# Tuning a minibinder against a Crp/Fnr family regulator

The target was a Crp/Fnr family transcription regulator from Ectothiorhodospiraceae.

Target sequence: MGDTDNFTSLRSSRLTAGLTDEQVERLAGISLCRRLEDNEKLFQEGETDDTLCVITSGRLAVTRNVGGGGEVTLHVMQAGDLAGEMGFVGGRPHSASLRAMGRPTVCTFTRADFEALVDSDPWLVYRVMKNIVQVGHDILHRMNAQFVEMSNYITHQHGRY

Starting binder sequence: MSEEKREEKEALIFAMEYQLEESEFILENFGPFMPGEMYERAKETYEEGKEILERAKEVLEEN

Computed backbone of the complex, before any changes:
Amino acid sequence: MGDTDNFTSLRSSRLTAGLTDEQVERLAGISLCRRLEDNEKLFQEGETDDTLCVITSGRLAVTRNVGGGGEVTLHVMQAGDLAGEMGFVGGRPHSASLRAMGRPTVCTFTRADFEALVDSDPWLVYRVMKNIVQVGHDILHRMNAQFVEMSNYITHQHGRY
Amino acid sequence: MSEEKREEKEALIFAMEYQLEESEFILENFGPFMPGEMYERAKETYEEGKEILERAKEVLEEN
């Protein structure tokens, strides 16, 4: 996928909110945007790479191994979602695997390539990091919905005691 | 409890564990960039979530 294709994919994502077209071109220039094959693993649980991924179309499953050779799908990511932020921001190993469902498209870039933009366009770097933080806010909001669902299961299990 | 119902609860527990890990990372690393009231509510929700998770695990073990 060429830089023009990278530009289009990234322009439409929340990661580039507030960037000028010129800034999106710079980000596209350090990005690899591609279509994944069904069941392809983008990230492997436990491995460390400093790659940030934005999903530009389709879906990916977040999975973990649970012993006995089984995998559990923990949640499904969609277009606009980010993955790899823990490694990208905090240097932590991937806490789950990321597996393509169908043939989604993603754009990826490394922390090293991104940080290299600081000298030439510090406002690009600032805005992208702010957008990443805003995605973190959405993740915290999802926590409330999961707690309600869990509490409901607990209540239904004990509702007649 | 049926095997299907048990597997469903186990999947919820795994998803909650993952959610709490993500939330802990976000609170630890992004907390300074959030409005203080939102941060404090998220911290409280996170702590409550840990208690709910432990209770869910206890319920699963009882069955």

Every structure and outcome here was computed, and none was measured.

## The middle of the first helix and its neighbours

With L to M at position 20 and M to I at position 38, the first candidate was predicted to grip the target about as well as the starting design, which remained the incumbent. Binder residue 20 traded the target's F147 for M143, while residue 38 nearly lost touch with target H137. Exchanging these similarly sized, greasy side chains seemed to matter little.

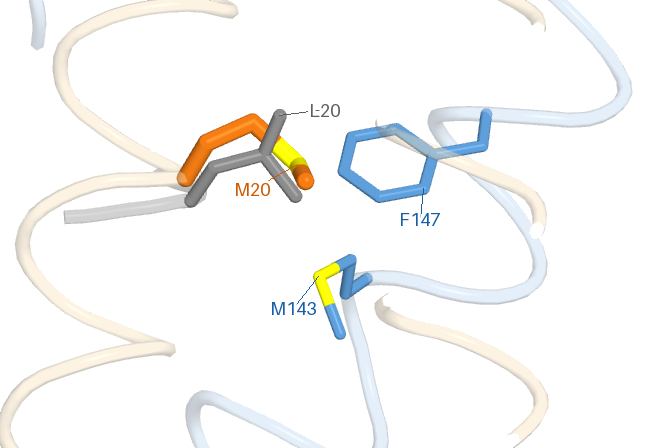
L to M at position 20 near target M143 and F147, with the old side chain gray, the new one orange and target residues blue. In every panel, a dashed line is a polar contact in that particular model; the text counts only contacts that most of the models share.

Swapping in E to R at position 22 and M to F at position 38 gave a stronger predicted binder, and both were carried forward. Binder E22 had put a negative charge beside the target's negative E85. Arginine turned that repulsion into a salt bridge while still touching target M86 and I139. The ring at 38 reached beyond target H137 to L140 and H141, so either substitution could have helped.

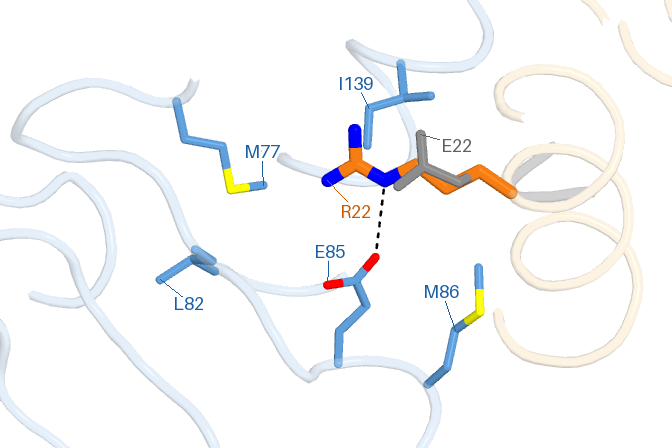
E to R at position 22, with target E85, M86 and I139.

Given F to L at position 30 and F to M at position 38, the binder ended up level with the incumbent in the prediction, and neither was kept. Leucine covered the same target patch of V89, I132 and V133, while methionine gave up target L140 and H141. That hinted that arginine had driven the previous gain, although the leucine could have masked a loss.

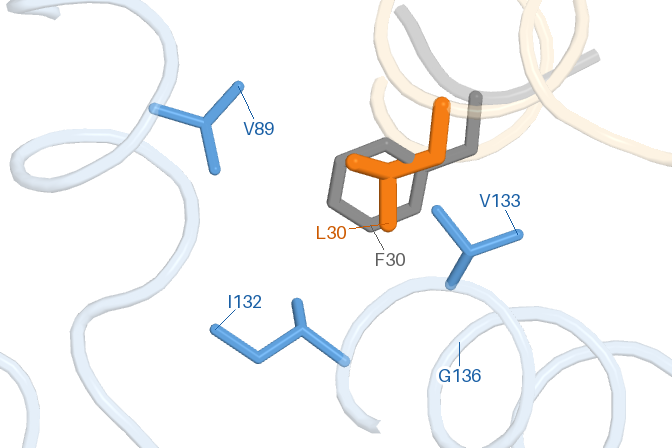
F to L at position 30, with target V89, I132 and V133.

In the modelling, R to M at position 22 with E to K at position 28 appeared to compromise binding. The salt bridges to target E85 and R92 both vanished. Methionine had no charge to offer the former, and lysine, positive like the latter, found no stable partner. Lost charge pairing was the likely cost.

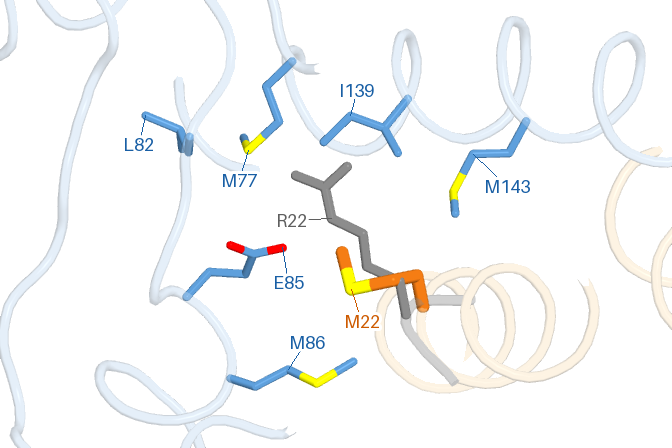
R to M at position 22, with target E85, M86 and M143.

The candidate with R to Y at position 22, M to N at position 34 and I to V at position 52 looked like a step backward in predicted binding. Tyrosine hydrogen-bonded to target E85 and spread over a wider surface, but could not form a salt bridge. Asparagine withdrew the binder's loop from target H137 and L140, and valine touched target F147 instead of S151. The wider contact apparently did not cover the losses.

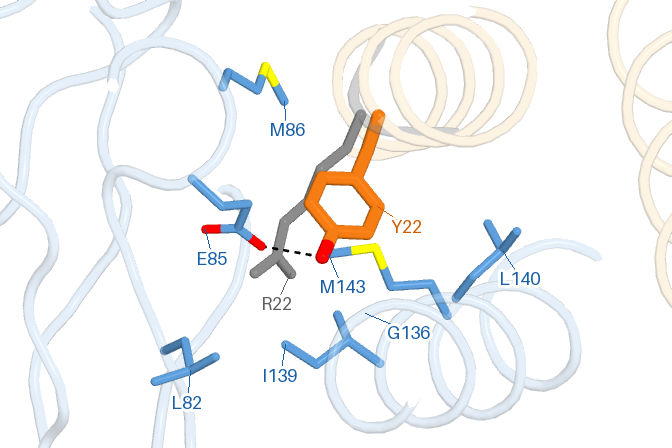
R to Y at position 22, with target E85, M86, I139 and L140.

## Along both helices

With E to D at position 21 and A to I at position 56, the binder was predicted to grip far worse. Binder E21 had formed a salt bridge with target R64, and binder A56 had rested against target I154. A shorter acid might fall short and a branched side chain might crowd its neighbours, but the candidate could not be placed reliably, so both remained guesses.

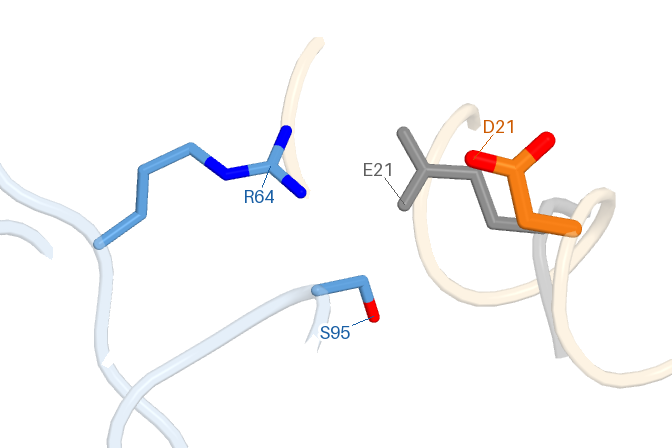
E to D at position 21, with target R64 and S95.

Introducing I to A at position 13, A to I at position 42 and I to G at position 52 left a much weaker predicted binder. Residue 42 moved from target L140 to V133 and H137, while the shrunken residues 13 and 52 only grazed target F147. Binder Q19 and L20 lost that ring too. Glycine removes the side chain and tends to loosen a helix, making it a plausible suspect.

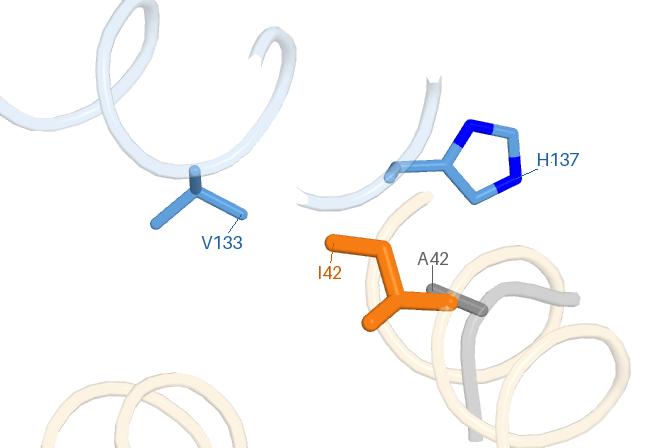
A to I at position 42, with target V133 and H137 and the old binder overlaid on the new pose.

After Y to F at position 18 and S to E at position 23, the binder came out weaker in the prediction. Phenylalanine kept tyrosine's contacts with target V62, L74 and A96, so these revealed no cost for the missing hydroxyl. Residue 23 switched from target M143 to L140, placing a charge against an oily surface, which was probably unfavorable.

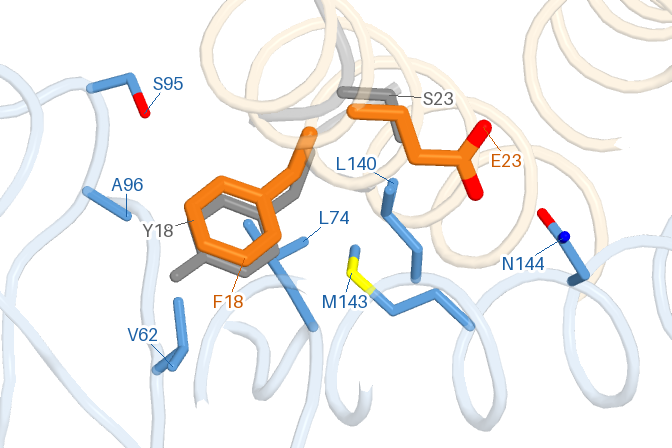
Y to F at position 18 and S to E at position 23, with target V62, L74, L140 and M143.

By the computation, R to N at position 22, F to H at position 25 and F to L at position 38 appeared to compromise binding severely. No dependable bound structure emerged to explain why. In the incumbent, these positions had supplied the salt bridge to target E85, a ring spanning target M86, V89 and R92, and another against target H137, L140 and H141.

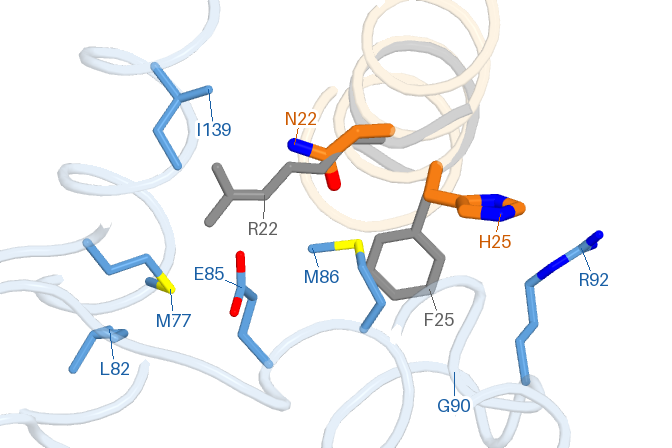
F to H at position 25 and R to N at position 22, with target E85, M86 and R92.

The candidate combining F to L at position 14, S to F at position 23 and L to Y at position 27 looked like a predicted setback. The new ring at 23 settled among target G136, I139, L140 and M143. However, residue 14 let go of target V66 and V72, residue 27 left target L140, and binder R22 came near the target's positive R142. Added bulk may have disturbed the surrounding fit.

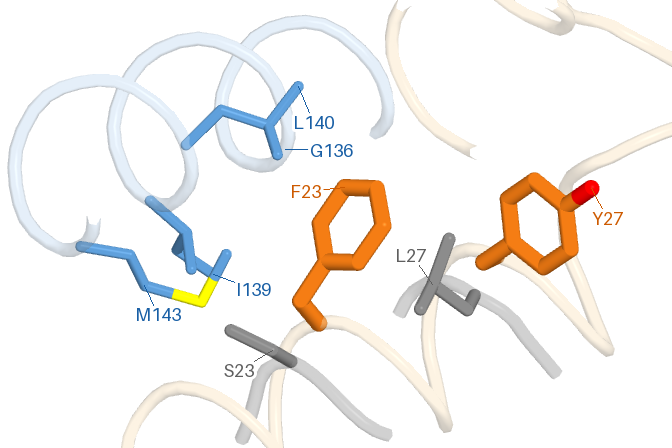
S to F at position 23 and L to Y at position 27, with target G136, I139, L140 and M143.

## The early turns of the first helix and the helix alongside

With L to Y at position 12, A to N at position 15 and A to F at position 42, the binder was predicted to grip far better, and it became the incumbent. Leucine had lain against target M150, Y153 and I154. Tyrosine instead ran along target M143, Q146, F147 and M150 and hydrogen-bonded to the M143 backbone. Where alanine had hardly reached the target, asparagine hydrogen-bonded to target H75 and the backbone of L74. Residue 42 left target L140 for V133 and H137.

The whole binder shifted, giving up hydrogen bonds from its E8 and K9. The new polar anchors may have favored this seating, but no substitution could be credited alone.

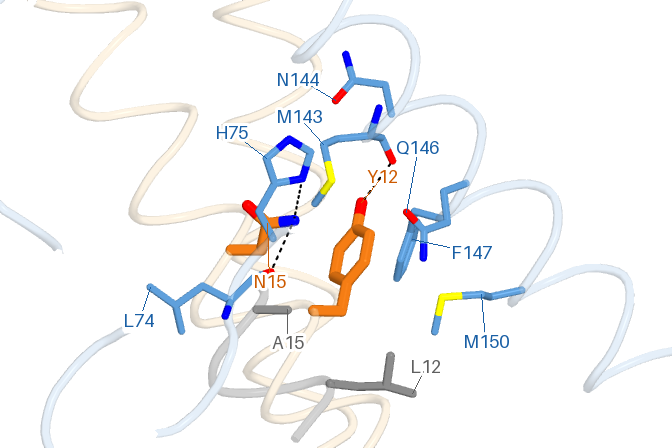
L to Y at position 12 and A to N at position 15, with target L74, H75, M143 and F147.

Swapping in K to Y at position 9 and R to E at position 55 strengthened predicted binding, and both joined the incumbent. Lysine had only brushed target M150 and I154, whereas tyrosine lay against them and F147, a sensible match for a nonpolar surface. Residue 55 touched target F147 before and after, so the contacts did not explain any effect of reversing its charge.

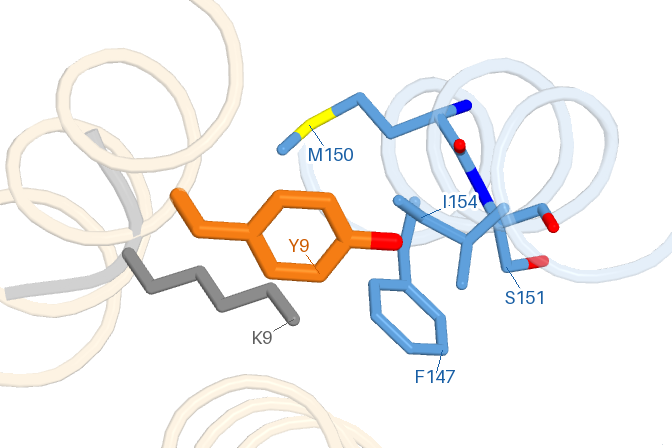
K to Y at position 9, with target F147, M150 and I154.

## Facing target I139 and L140

Given Q to I at position 19 and I to M at position 26, the design ended up a weaker predicted binder. Isoleucine at 19 kept target I139 and added L140 and M143, while residue 26 moved from target V133 to E85 and G136. Meanwhile, binder L20 lost target L140 and binder R22 lost target M86, suggesting that local gains had cost the neighbours.

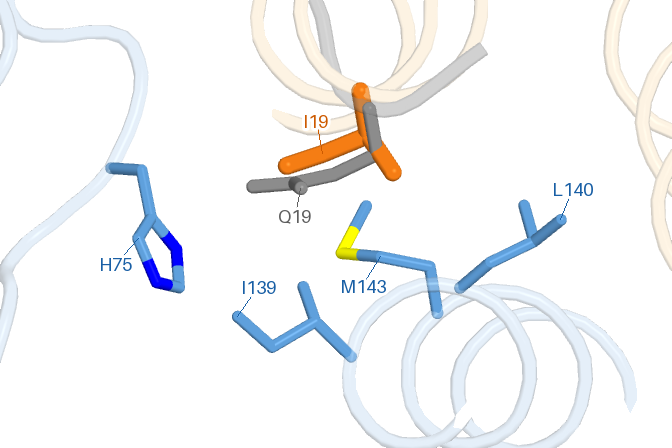
Q to I at position 19, with target H75, I139, L140 and M143.

In the predictions, Q to I at position 19 with V to I at position 59 also appeared to compromise binding. Residue 59 traded target I154 for F147. Residue 19 again broadened its contacts, and binder L20 again lost target L140. The repetition pointed toward isoleucine at 19, although it was never tried alone.

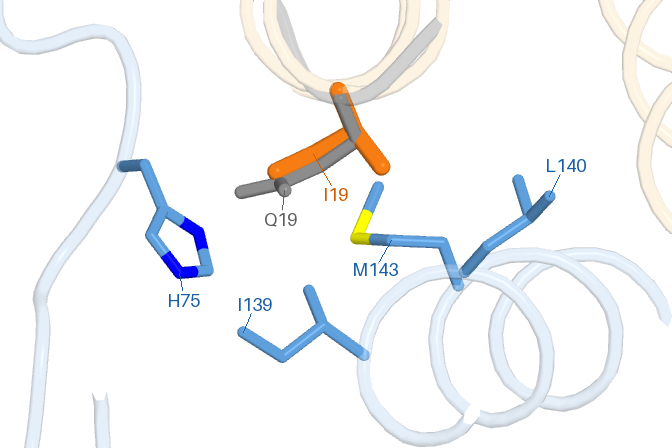
Q to I at position 19 in this pairing, with target H75, I139, L140 and M143.

## Around target F147, M150 and L74

The candidate with Y to A at position 12, R to N at position 22 and I to G at position 52 looked, frankly, like a large step backward in modelled binding. Alanine lost the hydrogen bond to target M143. Asparagine lost the salt bridge to target E85 and a hydrogen bond to the target's L82 backbone. Glycine left target N144 and barely reached F147. Any of these losses could have contributed.

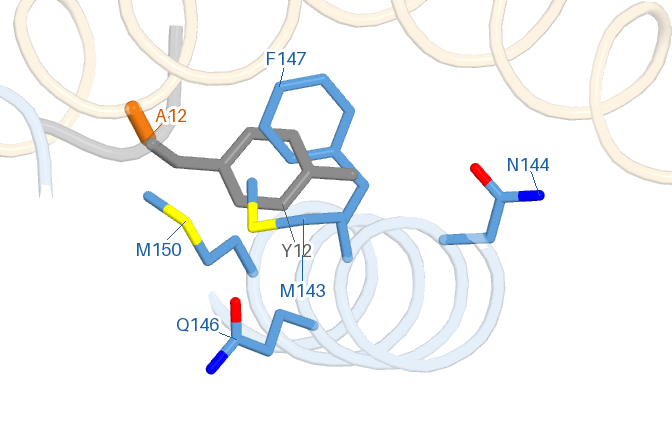
Y to A at position 12, with target M143, Q146, F147 and M150.

With E to Y at position 8 and L to Y at position 20, the binder's predicted grip was far worse. Tyrosine at 8 kept target M150 and added Y153, but tyrosine at 20 made no lasting contact where leucine had met target L140. Binder Y9, M16 and R22 also lost contacts. Position 20 had earlier tolerated methionine, so it may have lacked room for a rigid ring.

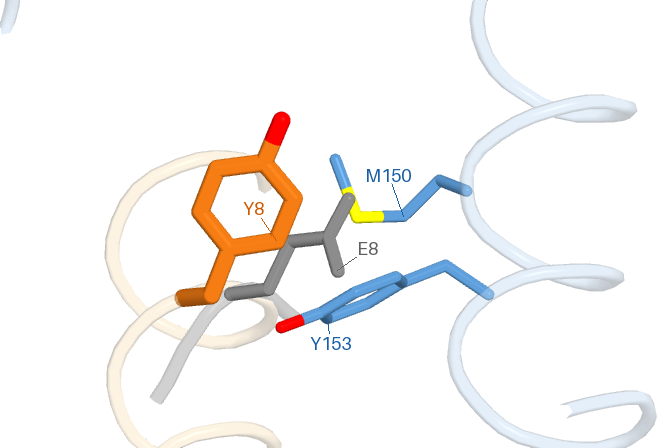
E to Y at position 8, with target M150 and Y153.

Bringing in Y to L at position 9 and A to Q at position 11 left an equally good predicted binder, and the incumbent stayed. Leucine held target M150 and I154 but lost F147. Glutamine hydrogen-bonded to the backbone of target T73 and L74, where alanine had only skimmed L74. A gain and a loss may have cancelled.

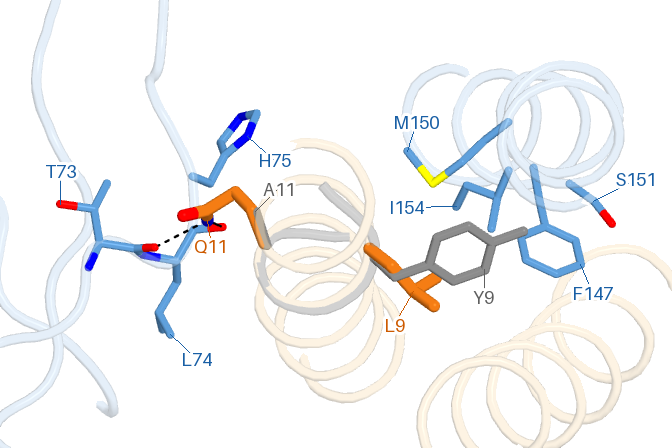
Y to L at position 9 and A to Q at position 11, with target T73, L74, F147 and M150.

After Y to F at position 18, M to Q at position 34 and A to P at position 56, the binder ended up far weaker in the prediction. All three positions kept their target partners, yet binder Y12 lost its hold on target M143 and binder Y9 lost target F147. Proline cannot donate a helical backbone hydrogen bond, so a distorted second helix was a plausible cause.

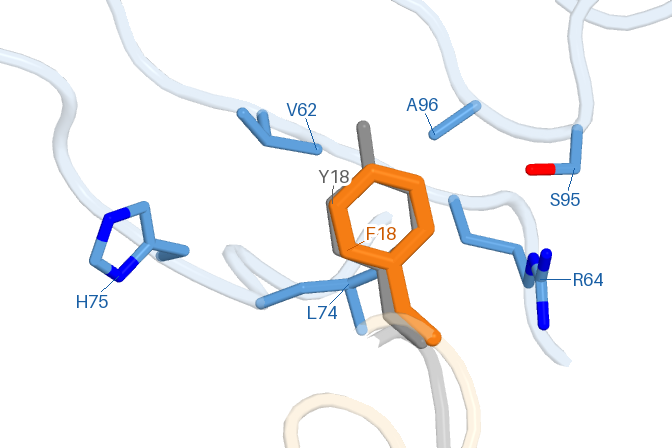
Y to F at position 18, with target V62, L74 and A96.

## The whole interface

The best design, predicted to bind far better than the start, carried the new residues Y9, Y12, N15, R22, F38, F42 and E55.

Final sequence: MSEEKREEYEAYIFNMEYQLERSEFILENFGPFMPGEFYERFKETYEEGKEILEEAKEVLEEN

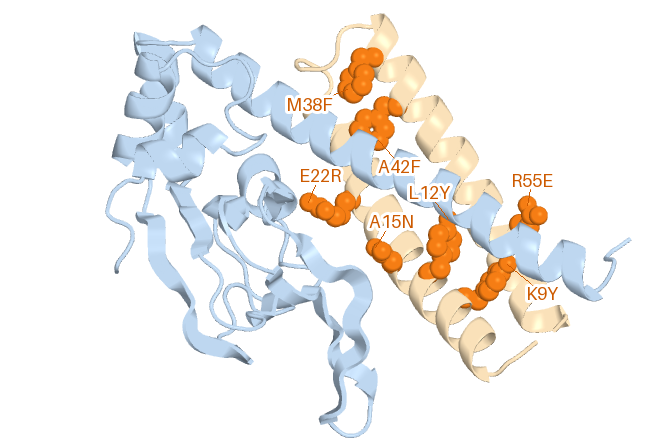
The final complex, with the target pale blue, the binder pale orange and side chains that differ from the start as orange spheres.

The predictions favored a binder that covered the target's long, oily helical face with large nonpolar groups. Binder Y9 and Y12 lay against target F147 and M150, and binder F38 and F42 against target V133 and H137. Binder F14 and Y18 met target L74, while binder F25 and F30 surrounded target V89. Not every ring looked essential, since candidates with leucine at 9, or leucine at 30 plus methionine at 38, held level.

They also favored well-matched polar groups: arginine at 22 for target E85, glutamate at 21 for target R64, tyrosine at 12 for the target's M143 backbone, and asparagine at 15 for target L74 and H75.

Because substitutions came in groups, the warnings were less certain. The predictions disfavored candidates that removed the positive charge at 22, put glycine at 52, replaced the small residues at 23 or 56, or introduced isoleucine at 19 or tyrosine at 20. Extra contact at one position was no guarantee of better predicted binding when its neighbours lost theirs.